A methionine on a strand of the target, a DUF2158 domain-containing protein from Bradyrhizobium, lay against three side chains of the starting design, an 89-residue minibinder. Beside it were two leucines, and farther along the chain the target ended in a long acidic tail.

Target sequence: MDLKAGDVVMLKSGGQPLTVAEVKDNEVLCLWMGMEGELFRQTLPLAVLVQVEEDDEDDEDEDDDEE

Starting binder: DDDDDDDDDDDDKIKKKIIILQNKLYTLILLIKEAVNDGDKINLKDMSLEELEELIEDLEEEADDDLKKFVKIAKKVIKKLEKLIKKLQ

The two are predicted to dock like this:
């Protein structure tokens, strides 16, 4: 599984989407916003996460040579 | 043009993608705000995409190199949200 900062995952049991902040070994630091606008963060095992399908759009070329 | 495609079913998929991207955007903004020691409460859900983009640019001025990658990701999320909302009309 190729997770990186900015990817979206969710628990295999369901629930809201989580945003990945950091990946280490088999653990993923996940972030989400609470109902009151709080930032929650928690490290979760890879084994309980699935990657959420984002859109298929290409990541537009971000090369810095466009100037 | 006059092509018949299944746009009607795609609206539900687009709405789901918007919800996912909105959650991602709010979370990234909160992460950046916390890192720059901005403790102000802000109702991100009340803000338009334009207002959110302006907030991100303000936060970018204070962001470290580590935070700039999250700022870049948040800006891309805003672009994706604009495209998806445009498809819904």
């Amino acid at each position: 599984m190729d997770l990186k900062a900015g990817d979206v995952v969710m628990l295999k049991s369901g629930g809201q989407p989580l945003t990945v902040a950091e990946v280490k070994d088999n653990e993923v630091l996940c972030l989400w916003m609470g109902m009151e606008g709080e930032l929650f963060r928690q490290t979760l095992p890879l084994a309980v996460l699935v990657q959420v399908e984002e859109d298929d759009e290409d990541d537009e070329d971000e090369d810095d040579d466009e100037e | 043009d006059d092509d018949d495609d299944d746009d009607d079913d795609d609206d539900d998929k687009i709405k789901k993608k918007i919800i996912i991207l909105q959650n991602k955007l709010y979370t990234l903004i909160l992460l950046i705000k916390e890192a720059v020691n901005d403790g102000d409460k802000i109702n991100l859900k009340d803000m338009s995409l334009e207002e959110l983009e302006e907030l991100i640019e303000d936060l970018e001025e204070e962001a470290d190199d580590d935070l700039k990658k999250f700022v870049k990701i948040a800006k891309k999320v805003i672009k994706k949200l604009e495209k998806l909302i445009k498809k819904l009309q």

All structures and binding verdicts here came from computation, not measurement. Each round was compared with the baseline, the best design up to that point, and all substitutions were in the binder.

Round 1 made D5S at a loop aspartate with no lasting target contact. The variant was predicted to preserve affinity. Serine also stayed clear of the target, which probably explained the tie, and the baseline stood.

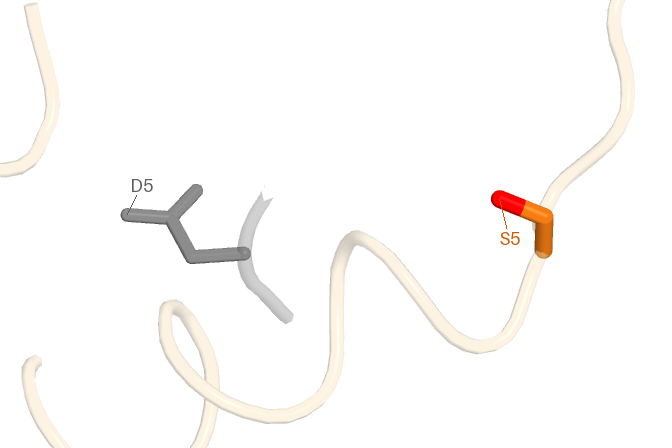
D5S, with the old binder laid onto the new pose, the old side chain gray and the new orange; target residues, blue in close-ups, were too distant to draw. These views use one predicted model apiece and draw its polar contacts as dashes; a bond that most other predictions lack is treated as absent in the text.

Round 2 made K80L in helix 3, where the lysine grazed target E54. Against the baseline, the variant was modelled as an equivalent binder. Leucine grazed target D55 instead, and binder K24 gained packing against target E54. One marginal contact had apparently replaced another, and the substitution was not kept.

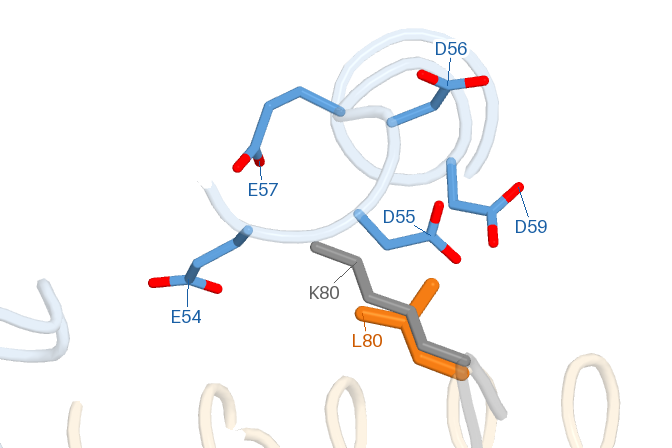
K80L with target E54, D55, D56, E57 and D59.

Round 3 combined T27K and K76A. In helix 1, T27 rested against target T19, L31 and W32, while K76 in helix 3 only brushed target D59. The pair was a large setback for predicted binding and was dropped. No reliable pose emerged. A long, charged lysine may not have fitted the threonine's place against the strands, though neither substitution was tested alone.

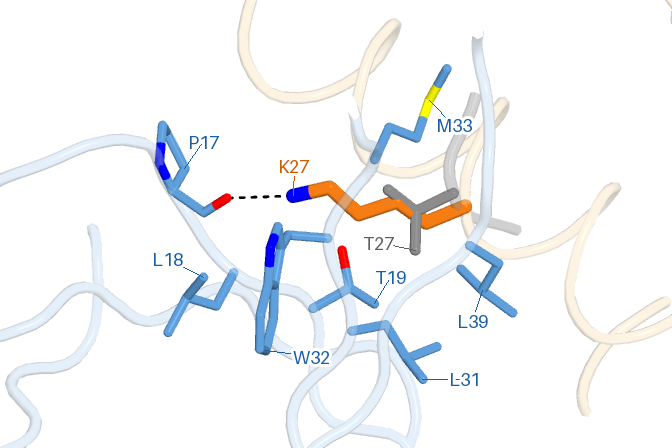
T27K with target T19, L31, W32 and M33.

Round 4 made N23G, L30D and L31M in helix 1. Binder N23 lay against target P17, binder L30 against target M33 and L39, and binder L31 against target L31 and L39. With all three, affinity was expected to fall sharply. The variant could not be placed with confidence and was discarded. A carboxylate on a nonpolar patch and a helix-loosening glycine were both plausible causes.

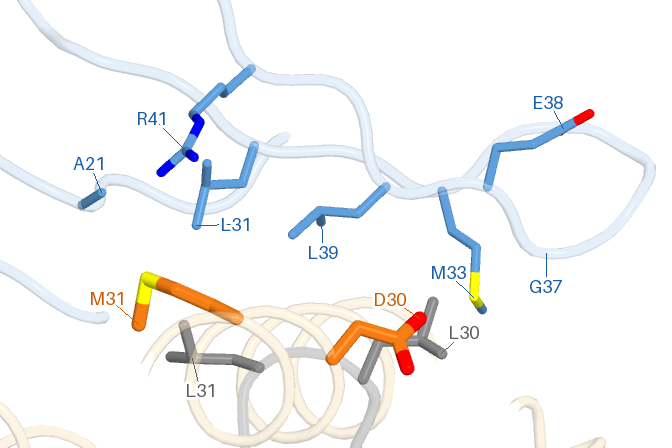
L30D and L31M with target A21, L31, M33 and L39.

Round 5 made K45R at a loop lysine that leaned on target M33. The computed verdict was that it made no real difference. Arginine kept that contact and added a hydrogen bond to the backbone of target M35, apparently worth little, so lysine stayed.

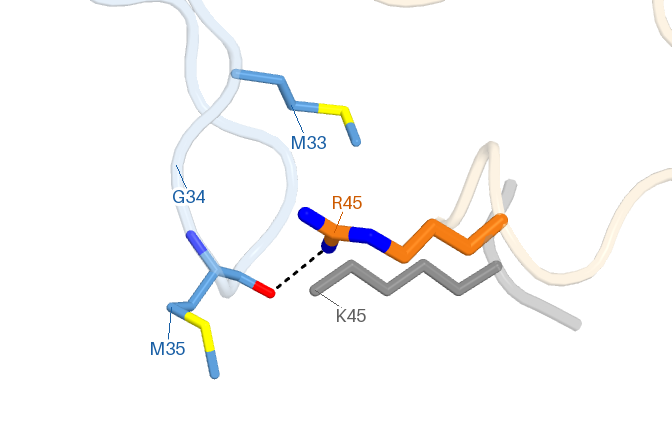
K45R with target M33, G34 and M35.

Round 6 paired K17L and L31Y in helix 1. The lysine had touched target D55, and the leucine target L31 and L39. The variant was predicted to enhance affinity and became the baseline. Binder L17 lay along target E54, D55 and D56, while binder Y31 kept both leucine contacts and reached target A21. Binder K24 also gained packing against target E54. Broader coverage of the tail and strands probably helped, but the two contributions could not be separated.

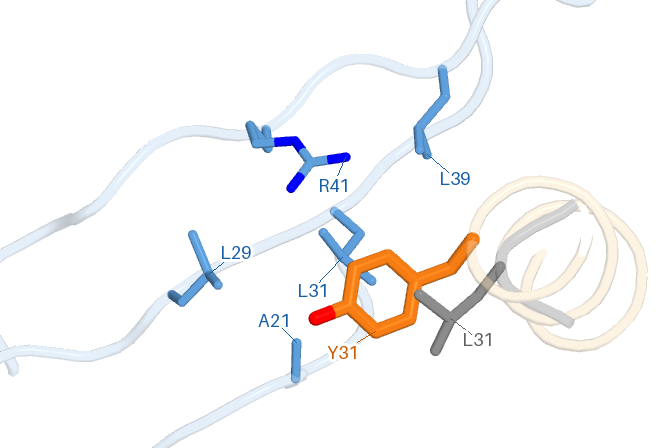
L31Y with target A21, L29, L31, L39 and R41.

Round 7 made Y31R, E34Y, I73S and K83I. The tyrosine had covered target A21, L31 and L39, and the glutamate, also in helix 1, touched target L39 and formed a salt bridge with target R41. In helix 3, I73 met target G6, while K83 had no regular partner. The variant was modelled as a far weaker binder than the baseline and was dropped. It had no trustworthy pose, but putting charge on the nonpolar patch while removing a salt bridge may have contributed.

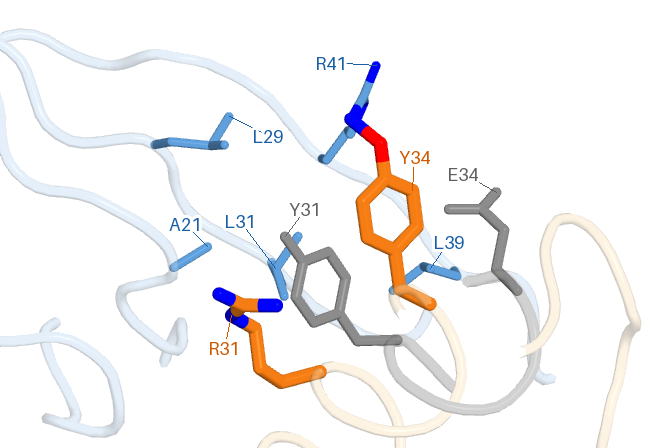
Y31R and E34Y with target A21, L31, L39 and R41.

Round 8 made E34G, I73N, K80P and L84F. Binder E34 engaged target L39 and R41, binder I73 met target G6, and binder K80 and L84 skimmed target D55 and D56, respectively. Together they were a large setback for predicted binding and were discarded. The pose was again uncertain. Glycine and proline could have destabilized helices 1 and 3, and the losses of binder E34 and I73, shared with round 7, were also suspects.

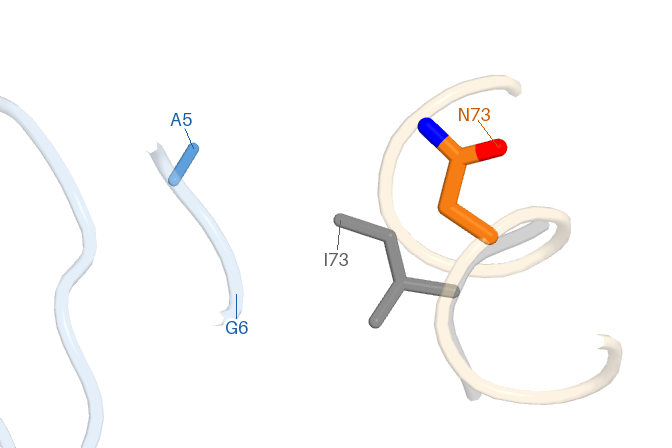
I73N with target A5 and G6, the variant laid onto the earlier design's pose.

Round 9 made I14L, L17Q, I20R and Y26L along helix 1. Of the old residues, I14 grazed target D56, L17 lay along the acidic tail, I20 met target V8 and V52, and Y26 rested on target M33. Affinity was expected to fall, and the baseline stood. Binder L26 still met the methionine, but L14 and Q17 had no lasting contacts and R20 only brushed target V52. Lost packing on the valines and tail probably outweighed the new contacts made by binder K45 and I73.

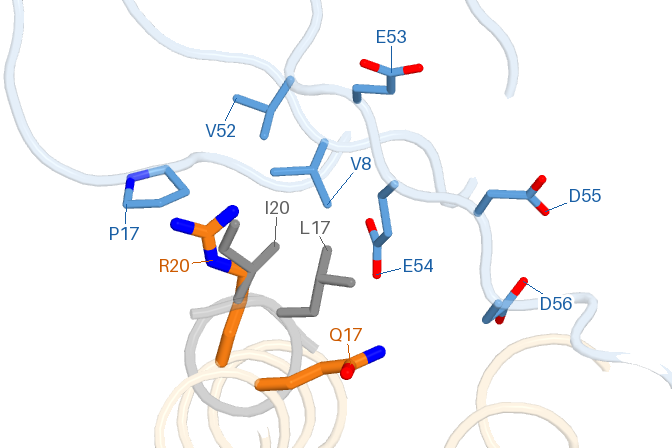
I20R and L17Q with target V8, V52, E54, D55 and D56.

Round 10 made D1S at the binder's N-terminus, which had no stable contact with the target. The computed verdict was beneficial, and the substitution was carried forward. Serine found no partner either. Binder K13 newly touched target D56, but the contacts did not clearly explain the gain.

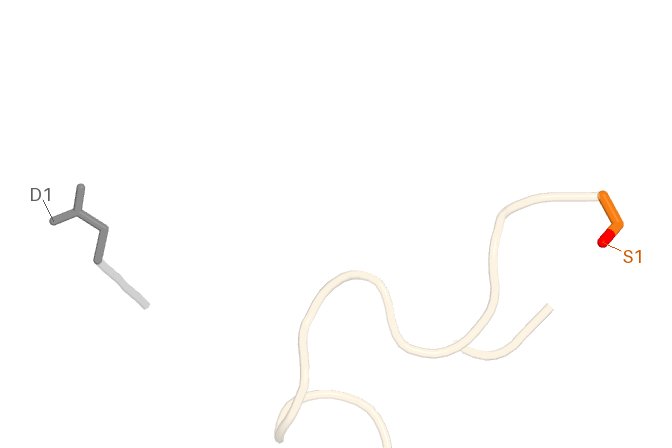
D1S, with the old binder laid onto the new pose and no target residue near enough to draw.

Round 11 made K13A, I20V and F70T. In helix 1, K13 touched target D56 and I20 met target V8 and V52, while F70 in helix 3 covered target A5 and A21. The variant was predicted to lower affinity and was dropped. Binder V20 kept both valine contacts and added target P17, whereas binder A13 and T70 lost their partners. Those two losses seemed the likelier cause, though neither was isolated.

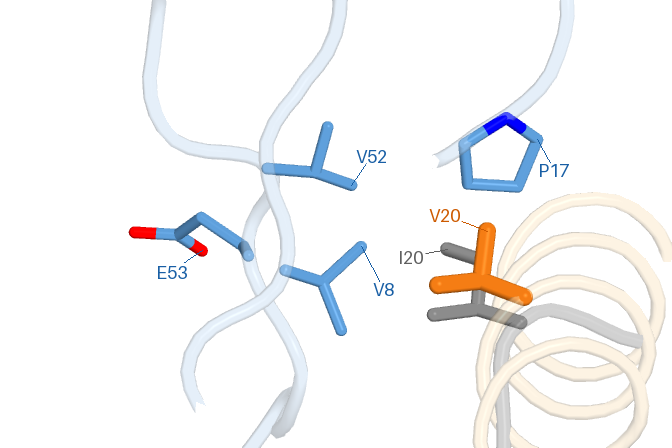
I20V with target V8, P17, V52 and E53.

Round 12 made K13R and K16R in helix 1, with G39K and K45R at loop positions. Binder K13 had touched target D56 and binder K45 target M33, and the other two had no steady partners. Modelled as a stronger binder, the variant became the baseline. Binder R13 formed a salt bridge with target D56, R45 stayed on the methionine, and R16 and K39 remained free. The bridge and the extra positive charge may both have suited this acidic target.

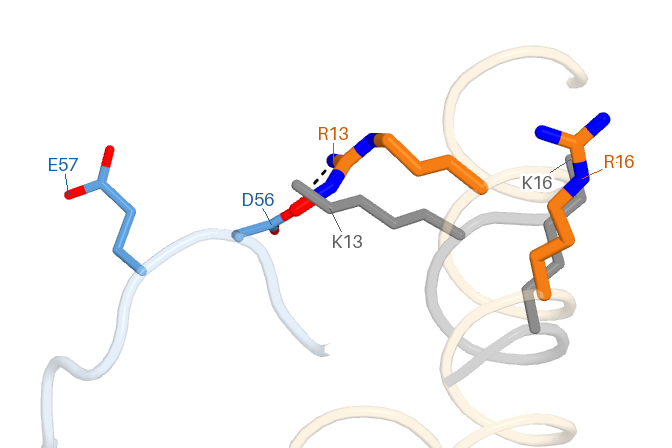
K13R and K16R with target D56 and E57.

Round 13 paired R13Y and L17R, replacing the arginine bridged to target D56 and the leucine then resting on target E54. This was a setback for predicted binding and was not kept. Binder Y13 hydrogen-bonded to target D55, and binder R17 only skimmed target E54 and D55. Binder K80 and K87 lost salt bridges to the tail, and binder T27 lost contact with target T19. The pair seemed to have disturbed how the tail lay against the binder.

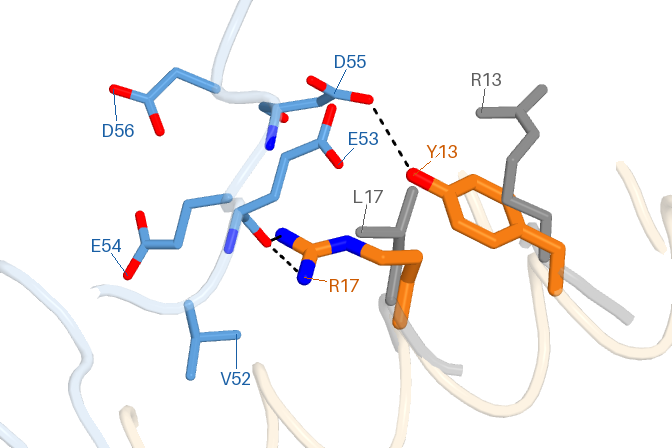
L17R and R13Y with target E54, D55 and D56.

Round 14 made I42V and D64P at loop positions without persistent target contacts. Affinity was expected to hold steady, and the baseline stood. Neither new residue engaged the target, the likely reason for the tie, although binder R45 gained a hydrogen bond to the backbone of target G34.

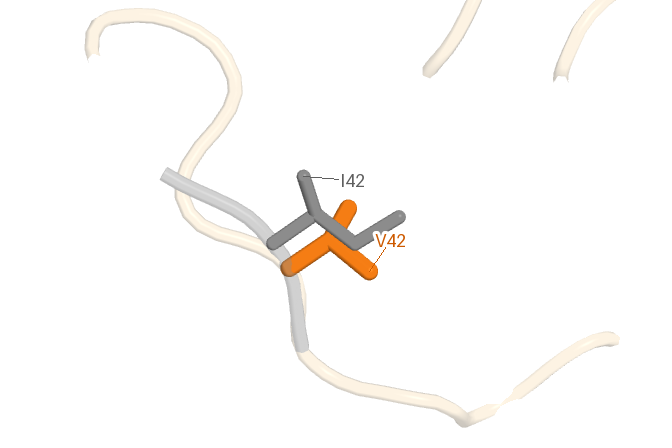
I42V, with no target residue near enough to draw.

Round 15 combined N37G, at a loop position with no regular partner, and K83R, where the lysine brushed target D59, E60 and D61. The computed effect was inconsequential, and neither was kept. Glycine stayed free, while arginine formed a salt bridge with target D59, perhaps too exposed to add much.

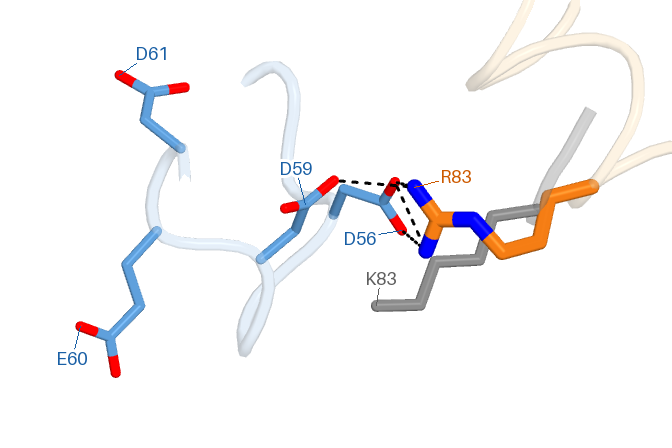
K83R with target D56, D59, E60 and D61.

Round 16 made N37G alone, at the same unengaged asparagine. The variant was predicted to preserve affinity. Glycine again made no lasting contact, suggesting that this side chain mattered little, and the baseline stood.

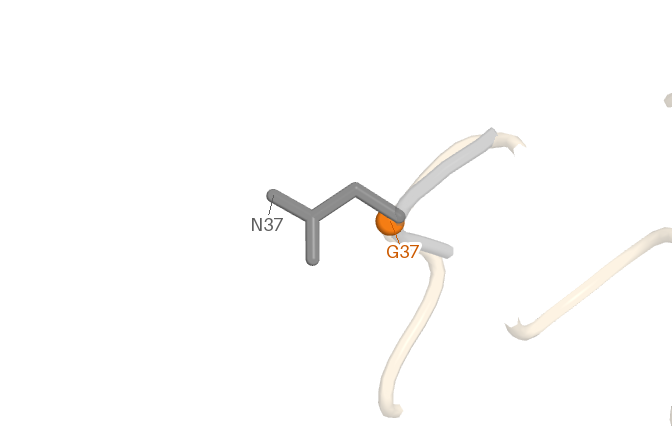
N37G, with no target residue near enough to draw.

Round 17 made L21N, K80L and K83R. In helix 1, L21 grazed target E54, while in helix 3, K80 formed a salt bridge with target D55 and K83 skimmed target D59 to D61. The variant was modelled as a stronger binder than the baseline, and all three were kept. Binder N21 hydrogen-bonded to the backbone of target E54, and binder L80 lay against target D55 while binder R83 took over the salt bridge. Binder I73 gained target A5, but binder R13, T27 and E34 lost their contacts with target D56, T19 and L39, respectively. K80L and K83R had each appeared in neutral variants, so the gain may have come from the asparagine or from the combination.

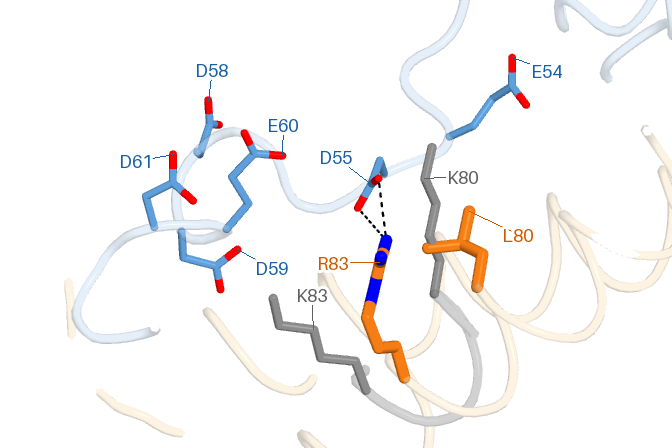
K83R and K80L with target E54, D55, D58 and D59.

The round 17 design was the best overall, with predicted binding far better than the start. It carried D1S, K13R, K16R, K17L, L21N, L31Y, G39K, K45R, K80L and K83R.

Final binder: SDDDDDDDDDDDRIKRLIIINQNKLYTLILYIKEAVNDKDKINLRDMSLEELEELIEDLEEEADDDLKKFVKIAKKVIKLLERLIKKLQ

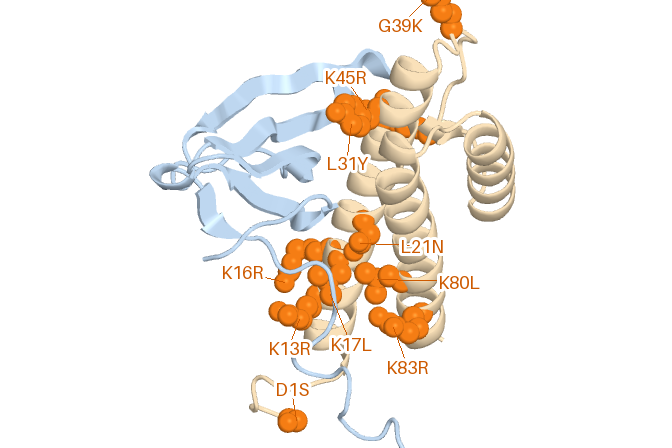
The final complex, with the target pale blue, the binder pale orange and side chains that differed from the start as orange spheres.

On the target's strands, the predictions favored a largely nonpolar helix face. Binder Y26 and L30 met target M33, joined by a lysine or arginine at binder position 45. A small T27 fitted against target L31 and W32, an aromatic Y31 covered target A21, L31 and L39, and an aliphatic I20 met target V8. From helix 3, hydrophobic F70 and I73 covered target A5, G6 and A21. Charges sat at the edges, with binder E34 paired to target R41 and binder K24 to target E54.

Along the acidic tail, the predictions favored a mixture: leucine at binder position 17, a hydrogen-bonding asparagine at 21, and basic residues at 13, 83 and 87. Variants fared worse when they put charge at binder positions 20, 27, 30 or 31, replaced L17 with a polar residue, gave up E34, F70 or I73, or placed glycine or proline in a helix. Each of those cautions came from combined substitutions rather than single ones.